Scientist: A tryptophan sits among the strands that form this site on the target, an ester cyclase from Actinomycetota.

The target sequence is: MSLENNKALIRRLFEEVLPAGDPAAVPELVAPDFVDHNPLPGQIAGVDGIGYVVSTLHTAYPDLRFTVDDLVAEADRVVIRWTMRGTNTGPMFGQPPTGQSVEQTAIVIFGIAGGKIAERWASFSPRAG

The starting minibinder, 63 residues with two helices, is: MERSERRKEILRILDEFMEHADEMWKEYEENGFGDPDGRKELREFMENFLEVAELMQEMLDEQ

Colleague: Every structure and effect on binding here is a computational prediction, not a measurement.

Scientist: Binder F17, in helix 1, rests on target I107 and S123, and binder N48, in helix 2, also meets that serine. Does F17R with N48V reduce affinity?

Colleague: Yes, predicted affinity drops sharply, and the mutant has no reliable pose. A charge probably suits the greasy isoleucine poorly, though either swap could be responsible.

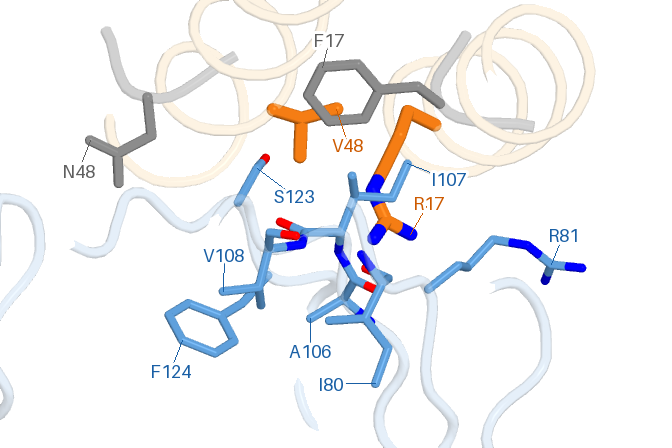
F17R and N48V laid onto the earlier pose near target I107 and S123, with old side chains gray, new ones orange and target residues blue. Here and below, any dashes link polar atoms that lie close in one sampled model; only those that persist from model to model count as bonds in the text.

Scientist: Binder E16, next to F17, lies against target R81. What would you anticipate from E16P with F17Y?

Colleague: A steep predicted decline, with no dependable placement. Proline likely disrupts helix 1, and tyrosine's hydroxyl may be awkward to bury.

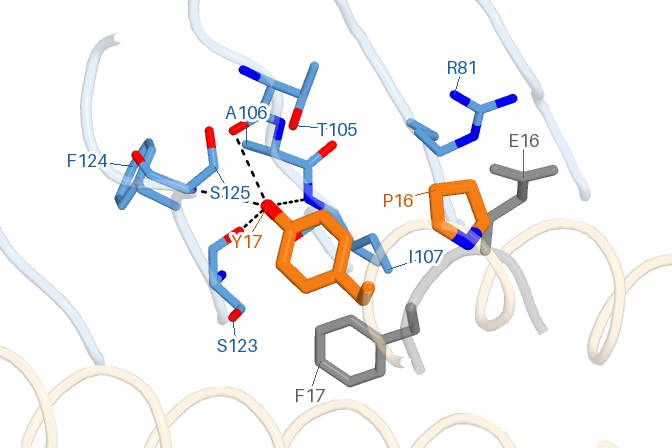
E16P and F17Y near target R81, I107 and S123.

Scientist: Binder E9 touches target V72 near the like-charged D70, while binder V52 nestles against target I109, W121 and A122. Does the E9Y, V52W mutant bind more tightly or more loosely?

Colleague: Far more loosely, by prediction, and its contacts are uncertain. Tryptophan may be too large for the space valine fills.

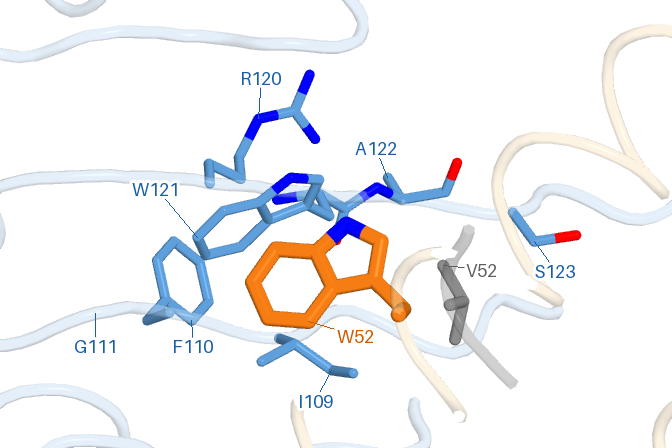
V52W laid onto the earlier pose near target I109, W121 and A122.

Scientist: Binder F49 only grazes target S123, which binder F17 also touches. Is binding lower or higher after F17M with F49R?

Colleague: Much lower in the prediction, with no clear pose. Losing two aromatic rings could weaken both the interface and the packing between the binder's helices.

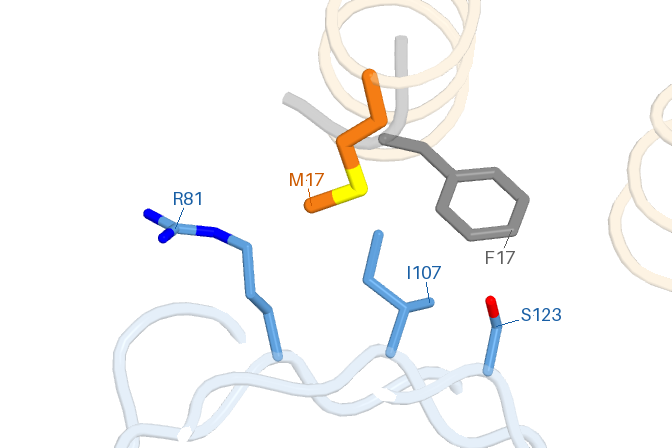
F17M laid onto the earlier pose near target R81, I107 and S123.

Scientist: Binder E51 leans on target W121 and hydrogen-bonds to it. What is the net effect of E51V, together with E9D beside target V72?

Colleague: A predicted net loss, and the pose is unresolved. Valine's side chain cannot make that hydrogen bond, and aspartate keeps a negative charge near target D70, so plausibly nothing compensates.

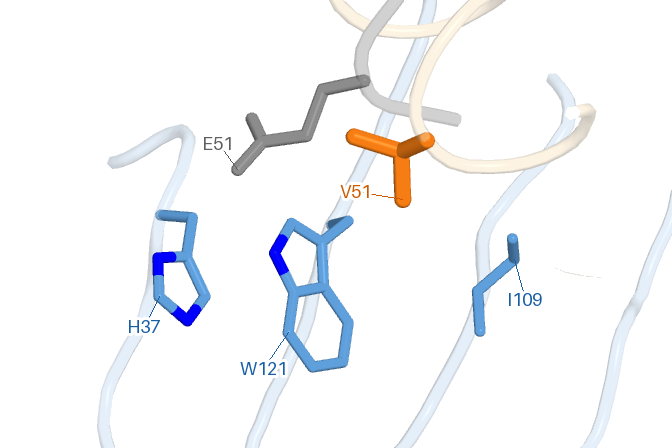
E51V laid onto the earlier pose near target H37, I109 and W121.

Scientist: Binder L55, in helix 2, sits against target I109 and W121. Does L55Y, with E16Y beside target R81, reduce affinity?

Colleague: Yes, computed affinity falls greatly, without a trustworthy pose. Tyrosine may crowd the leucine's spot, and the other swap removes an acid near a positive charge.

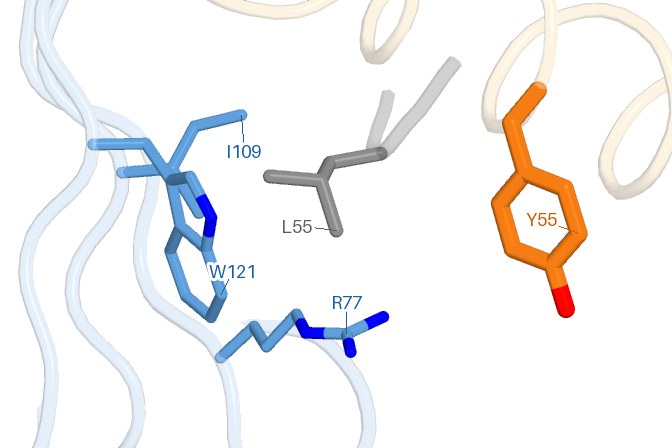
L55Y laid onto the earlier pose near target R77, I109 and W121.

Scientist: Binder E58 forms a salt bridge with target R77, while the binder's terminal Q63 has no lasting contact. What would you expect from E58P with Q63E?

Colleague: A large predicted decline, with no settled placement. Proline cannot keep the salt bridge and probably distorts the end of helix 2.

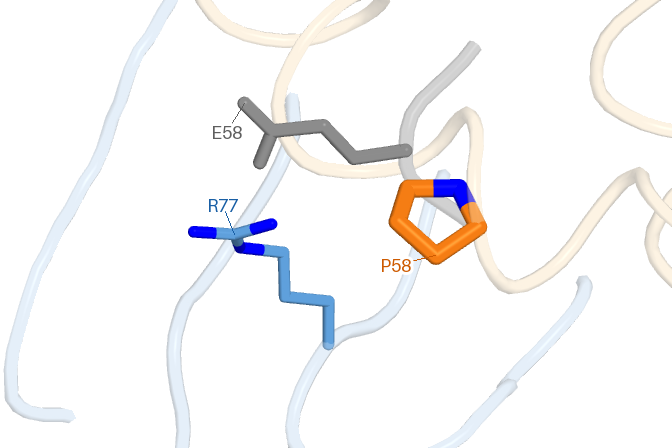
E58P laid onto the earlier pose near target R77.

Scientist: In helix 2, M56 covers target V79 and I109, and binder M59 covers target E74, R77 and V79. Is binding tighter or looser with M56Y and M59H?

Colleague: Much looser, as modelled, and no convincing pose emerges. Flexible methionines may follow this surface better than rigid, more polar rings can.

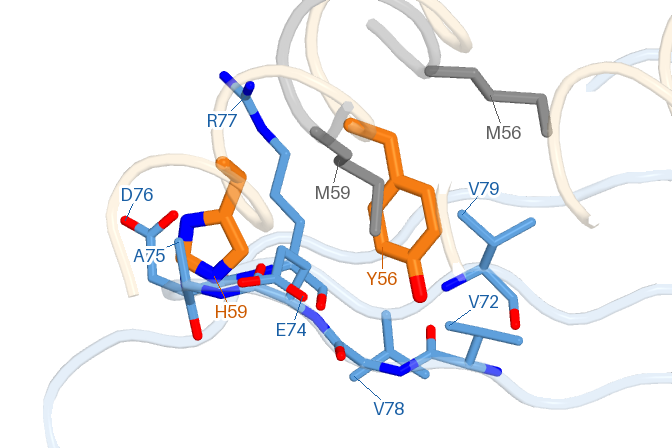
M56Y and M59H laid onto the earlier pose near target E74, R77 and V79.

Scientist: Binder F45 just brushes target S123 and F124. Is binding lower or higher after F45L, with E9W beside target V72?

Colleague: Far lower, by prediction, with no contacts to rely on. Tryptophan may be too bulky there, or the phenylalanine may support the binder's fold.

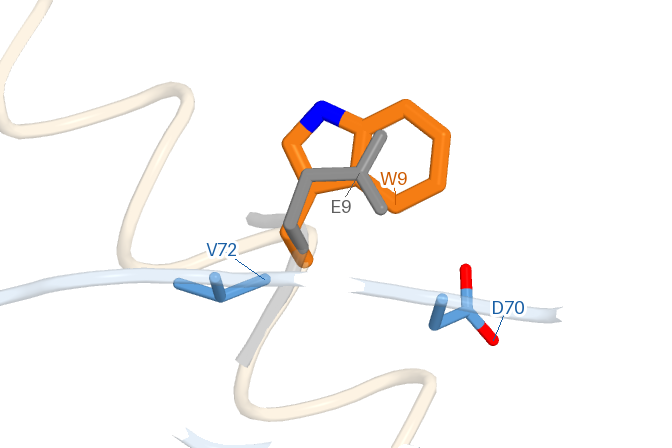
E9W near target D70 and V72.

Scientist: Binder R12, in helix 1, forms a salt bridge with target D70 but sits near the target's positive R81. What is the net effect of R12K, with Q63V at the unengaged terminus?

Colleague: A predicted net gain, so both swaps carry forward. Binder K12 keeps the bridge and now presses against target D70, though R81 remains close, and binder V63 reaches target E74. Binder N48 gains a hydrogen bond to the target's A122 backbone, while binder V52 loses its three packing partners. A better fit at either swapped position could explain the gain.

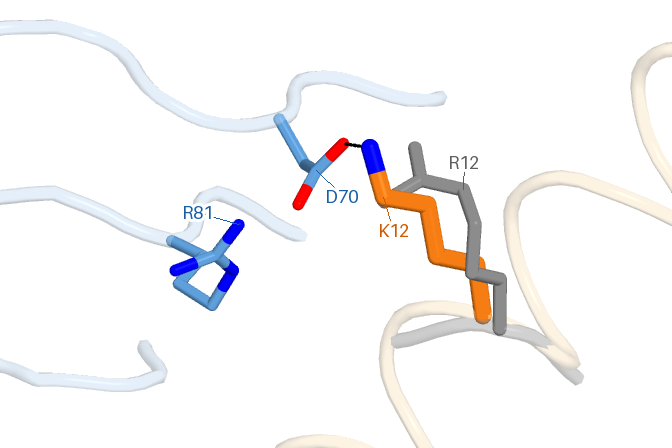
R12K near target D70 and R81.

Scientist: In that design, binder H20 touches target F124 and S125 and hydrogen-bonds to the F124 backbone. Binder E62 lies against target E74 and A75. Does H20D with E62A reduce affinity?

Colleague: No, predicted affinity increases, making this the best design so far. Binder D20 hydrogen-bonds to target S125, touches it and P126, and forms a salt bridge with R127. Binder E16 also engages that arginine, through a salt bridge and a backbone hydrogen bond, and binder M1 gains a backbone hydrogen bond with target E4.

Binder A62 hardly meets the target. Pairing acids with the loop's arginine probably helps, but so might removing an acid beside target E74.

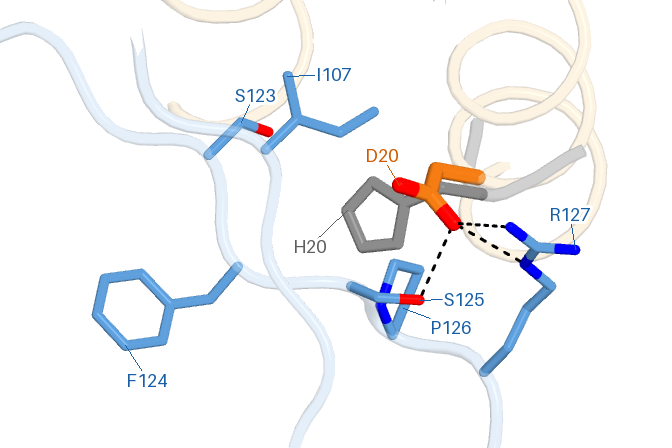
H20D near target F124, S125, P126 and R127.

Scientist: Binder E16 now contacts target R81 and R127, and binder E51 still bonds to target W121. What would you anticipate from E16A with E51D?

Colleague: A predicted decline. Both shorter side chains only skim their partners, suggesting that reach matters. Binder E19 picks up a salt bridge with target R127, apparently without making up the difference.

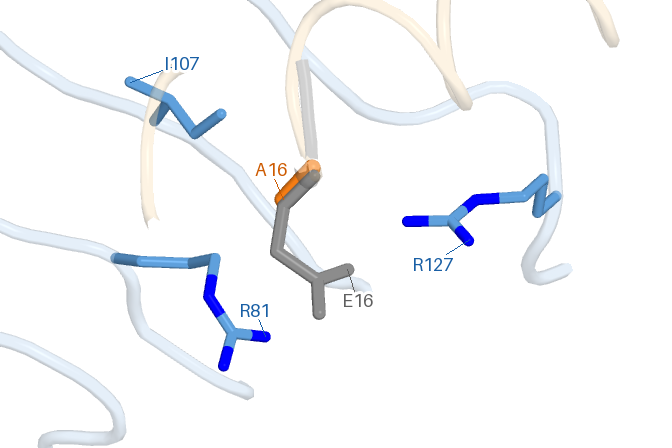
E16A near target R81, I107 and R127.

Scientist: Binder R6 touches target L3 and V72 and forms a salt bridge with E74. Further along helix 1, E23 meets target P126 and R127. Does the R6P, E23K mutant bind more tightly or more loosely than the best design so far?

Colleague: Far more loosely, in the prediction. Binder P6 scarcely reaches target E74, although binder R3 takes over the bridge, and binder K23 has no stable contact. Proline may unsettle the helix, and target R127 may repel lysine.

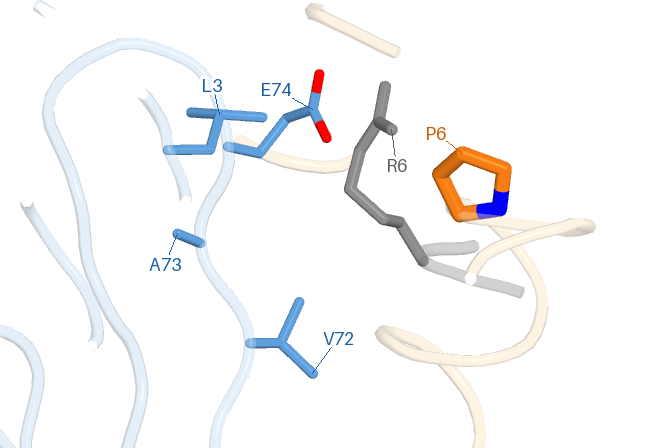
R6P near target L3, V72 and E74.

Scientist: Binder E19 rests on target R127, and binder N48 hydrogen-bonds to target N38 and the A122 backbone. Is binding lower or higher after E19A with N48K?

Colleague: Lower, as computed. Binder A19 loses touch, and K48 bonds to the target's H37 backbone instead. Binder E16 also loses its bonds to target R127, so the cost may come from either polar network.

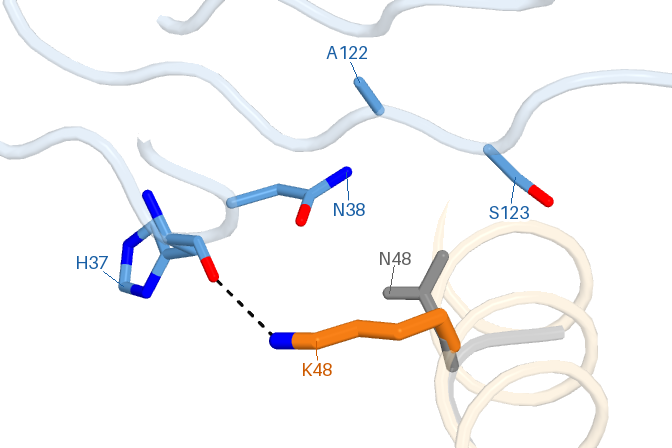
N48K near target H37, N38 and A122.

Scientist: What is the net effect of N48I at that same hydrogen-bonding asparagine, with E9Q beside target D70 and V72?

Colleague: A large predicted loss. Binder Q9 still touches target V72 without the charge conflict, but binder I48 merely rests on target N38. Losing the asparagine's hydrogen bonds probably outweighs any relief from repulsion.

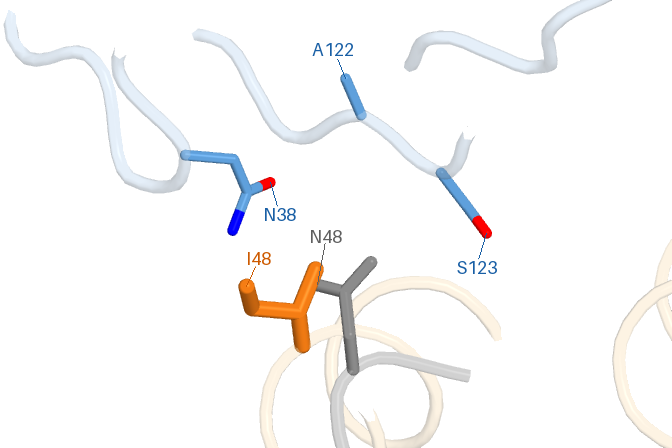
N48I near target N38, A122 and S123.

Scientist: Binder I13, in helix 1, fits against target D70, V79 and I107. Does I13M, with E19H beside target R127, reduce affinity?

Colleague: Yes, modelled affinity decreases sharply. Binder M13 trades target I107 for I80. Binder H19 hydrogen-bonds to target R127, while binder E16 loses its backbone hydrogen bond there. Isoleucine's compact shape may seat the helix better.

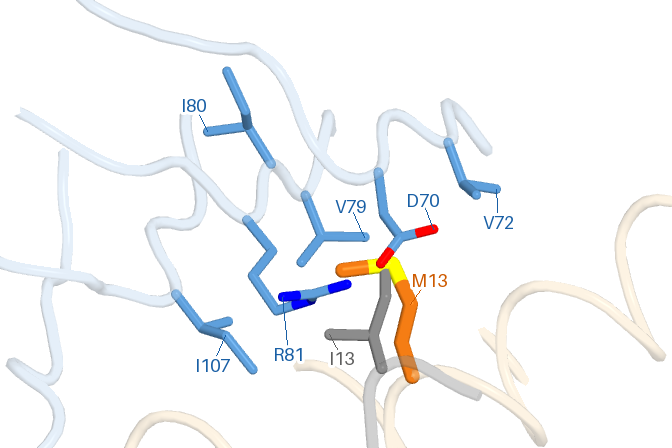
I13M near target D70, V79, I80 and I107.

Scientist: Binder M24 lies on target P126. What would you expect from M24R, with I13L at that same isoleucine?

Colleague: A steep predicted decline. Binder L13 touches target D70, V72, V79 and R81, and binder R24 exchanges the proline contact for a hydrogen bond to the target's F124 backbone. Both replacements for the isoleucine lose target I107, which suggests that contact matters, though neither swap appears alone.

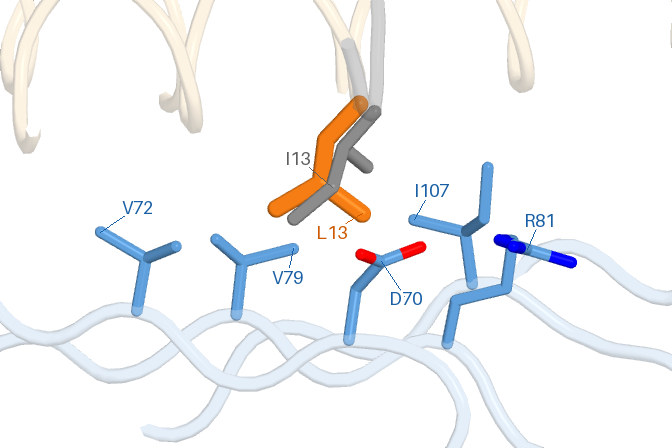
I13L near target V72, V79, R81 and I107.

Scientist: Binder R6 and E58 form salt bridges with target E74 and R77, respectively. Is binding tighter or looser with R6S and E58Q?

Colleague: Much looser, by prediction. Each keeps its partner through a hydrogen bond, but serine also gives up the packing against target L3 and V72. Neutral hydrogen bonds seem a poor substitute for these charged pairs.

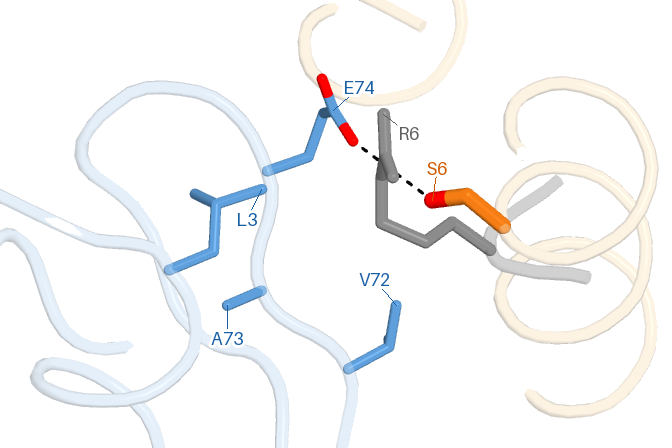
R6S near target L3, V72 and E74.

Scientist: Binder E9 still sits on target V72 near D70, and binder F49 now has no consistent target contact. Is binding lower or higher after E9A with F49Y?

Colleague: Higher, as predicted, and both swaps stay. Binder A9 keeps the contact with target V72 without the repulsion, binder Y49 remains off the interface, and binder M56 adds target I107. Being both small and neutral may suit position 9, since mutants with aspartate, glutamine, tyrosine or tryptophan there fare worse. Each carries a second swap, however, and F49Y may contribute here.

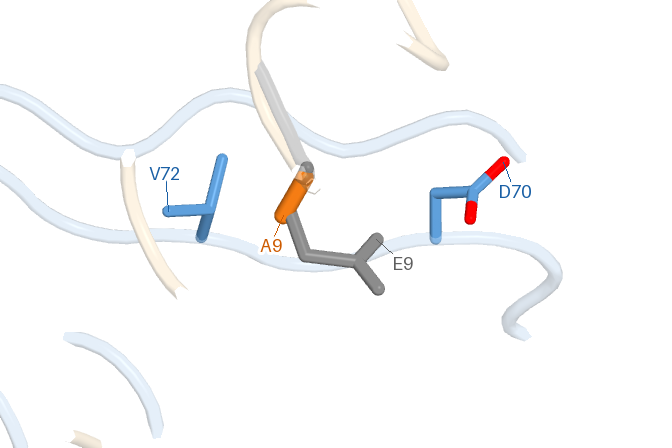
E9A near target D70 and V72.

Scientist: Which design is best overall?

Colleague: The one carrying E9A, R12K, H20D, F49Y, E62A and Q63V, which is predicted to bind far better than the start, with a confidently modelled interface.

Its sequence is: MERSERRKAILKILDEFMEDADEMWKEYEENGFGDPDGRKELREFMENYLEVAELMQEMLDAV

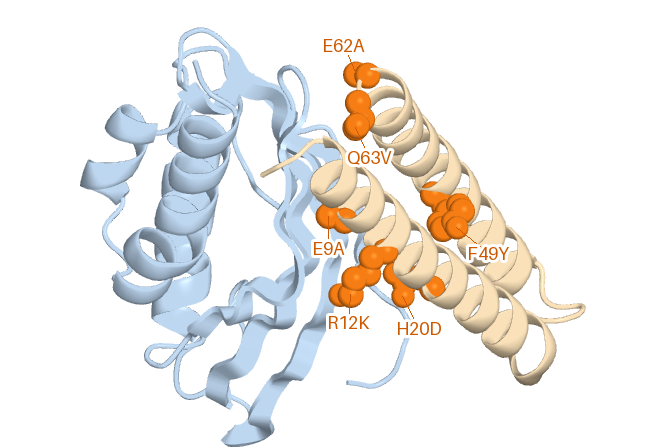
The whole final complex, with the target pale blue, the binder pale orange and side chains that differ from the start as orange spheres.

Scientist: What does this target want from a binder?

Colleague: The predictions favor a closely fitted hydrophobic center, with binder I13, F17, V52, L55, M56 and M59 covering the target's V79, I107, I109 and W121 patch. Around it they favor complementary charges: binder R6 and K12 for target E74 and D70, binder E58 for target R77, binder E16 for target R81, and binder E16 and D20 for target R127. They also favor hydrogen bonds from binder N48 and E51, a small neutral residue at binder position 9, and perhaps a nonpolar end to helix 2.

Because the swaps come in pairs, individual roles remain inferences. Still, the predictions argue against prolines in the helices, extra bulk or charge in the center, reshaping the isoleucine at position 13, and shortening or neutralizing side chains that reach polar partners.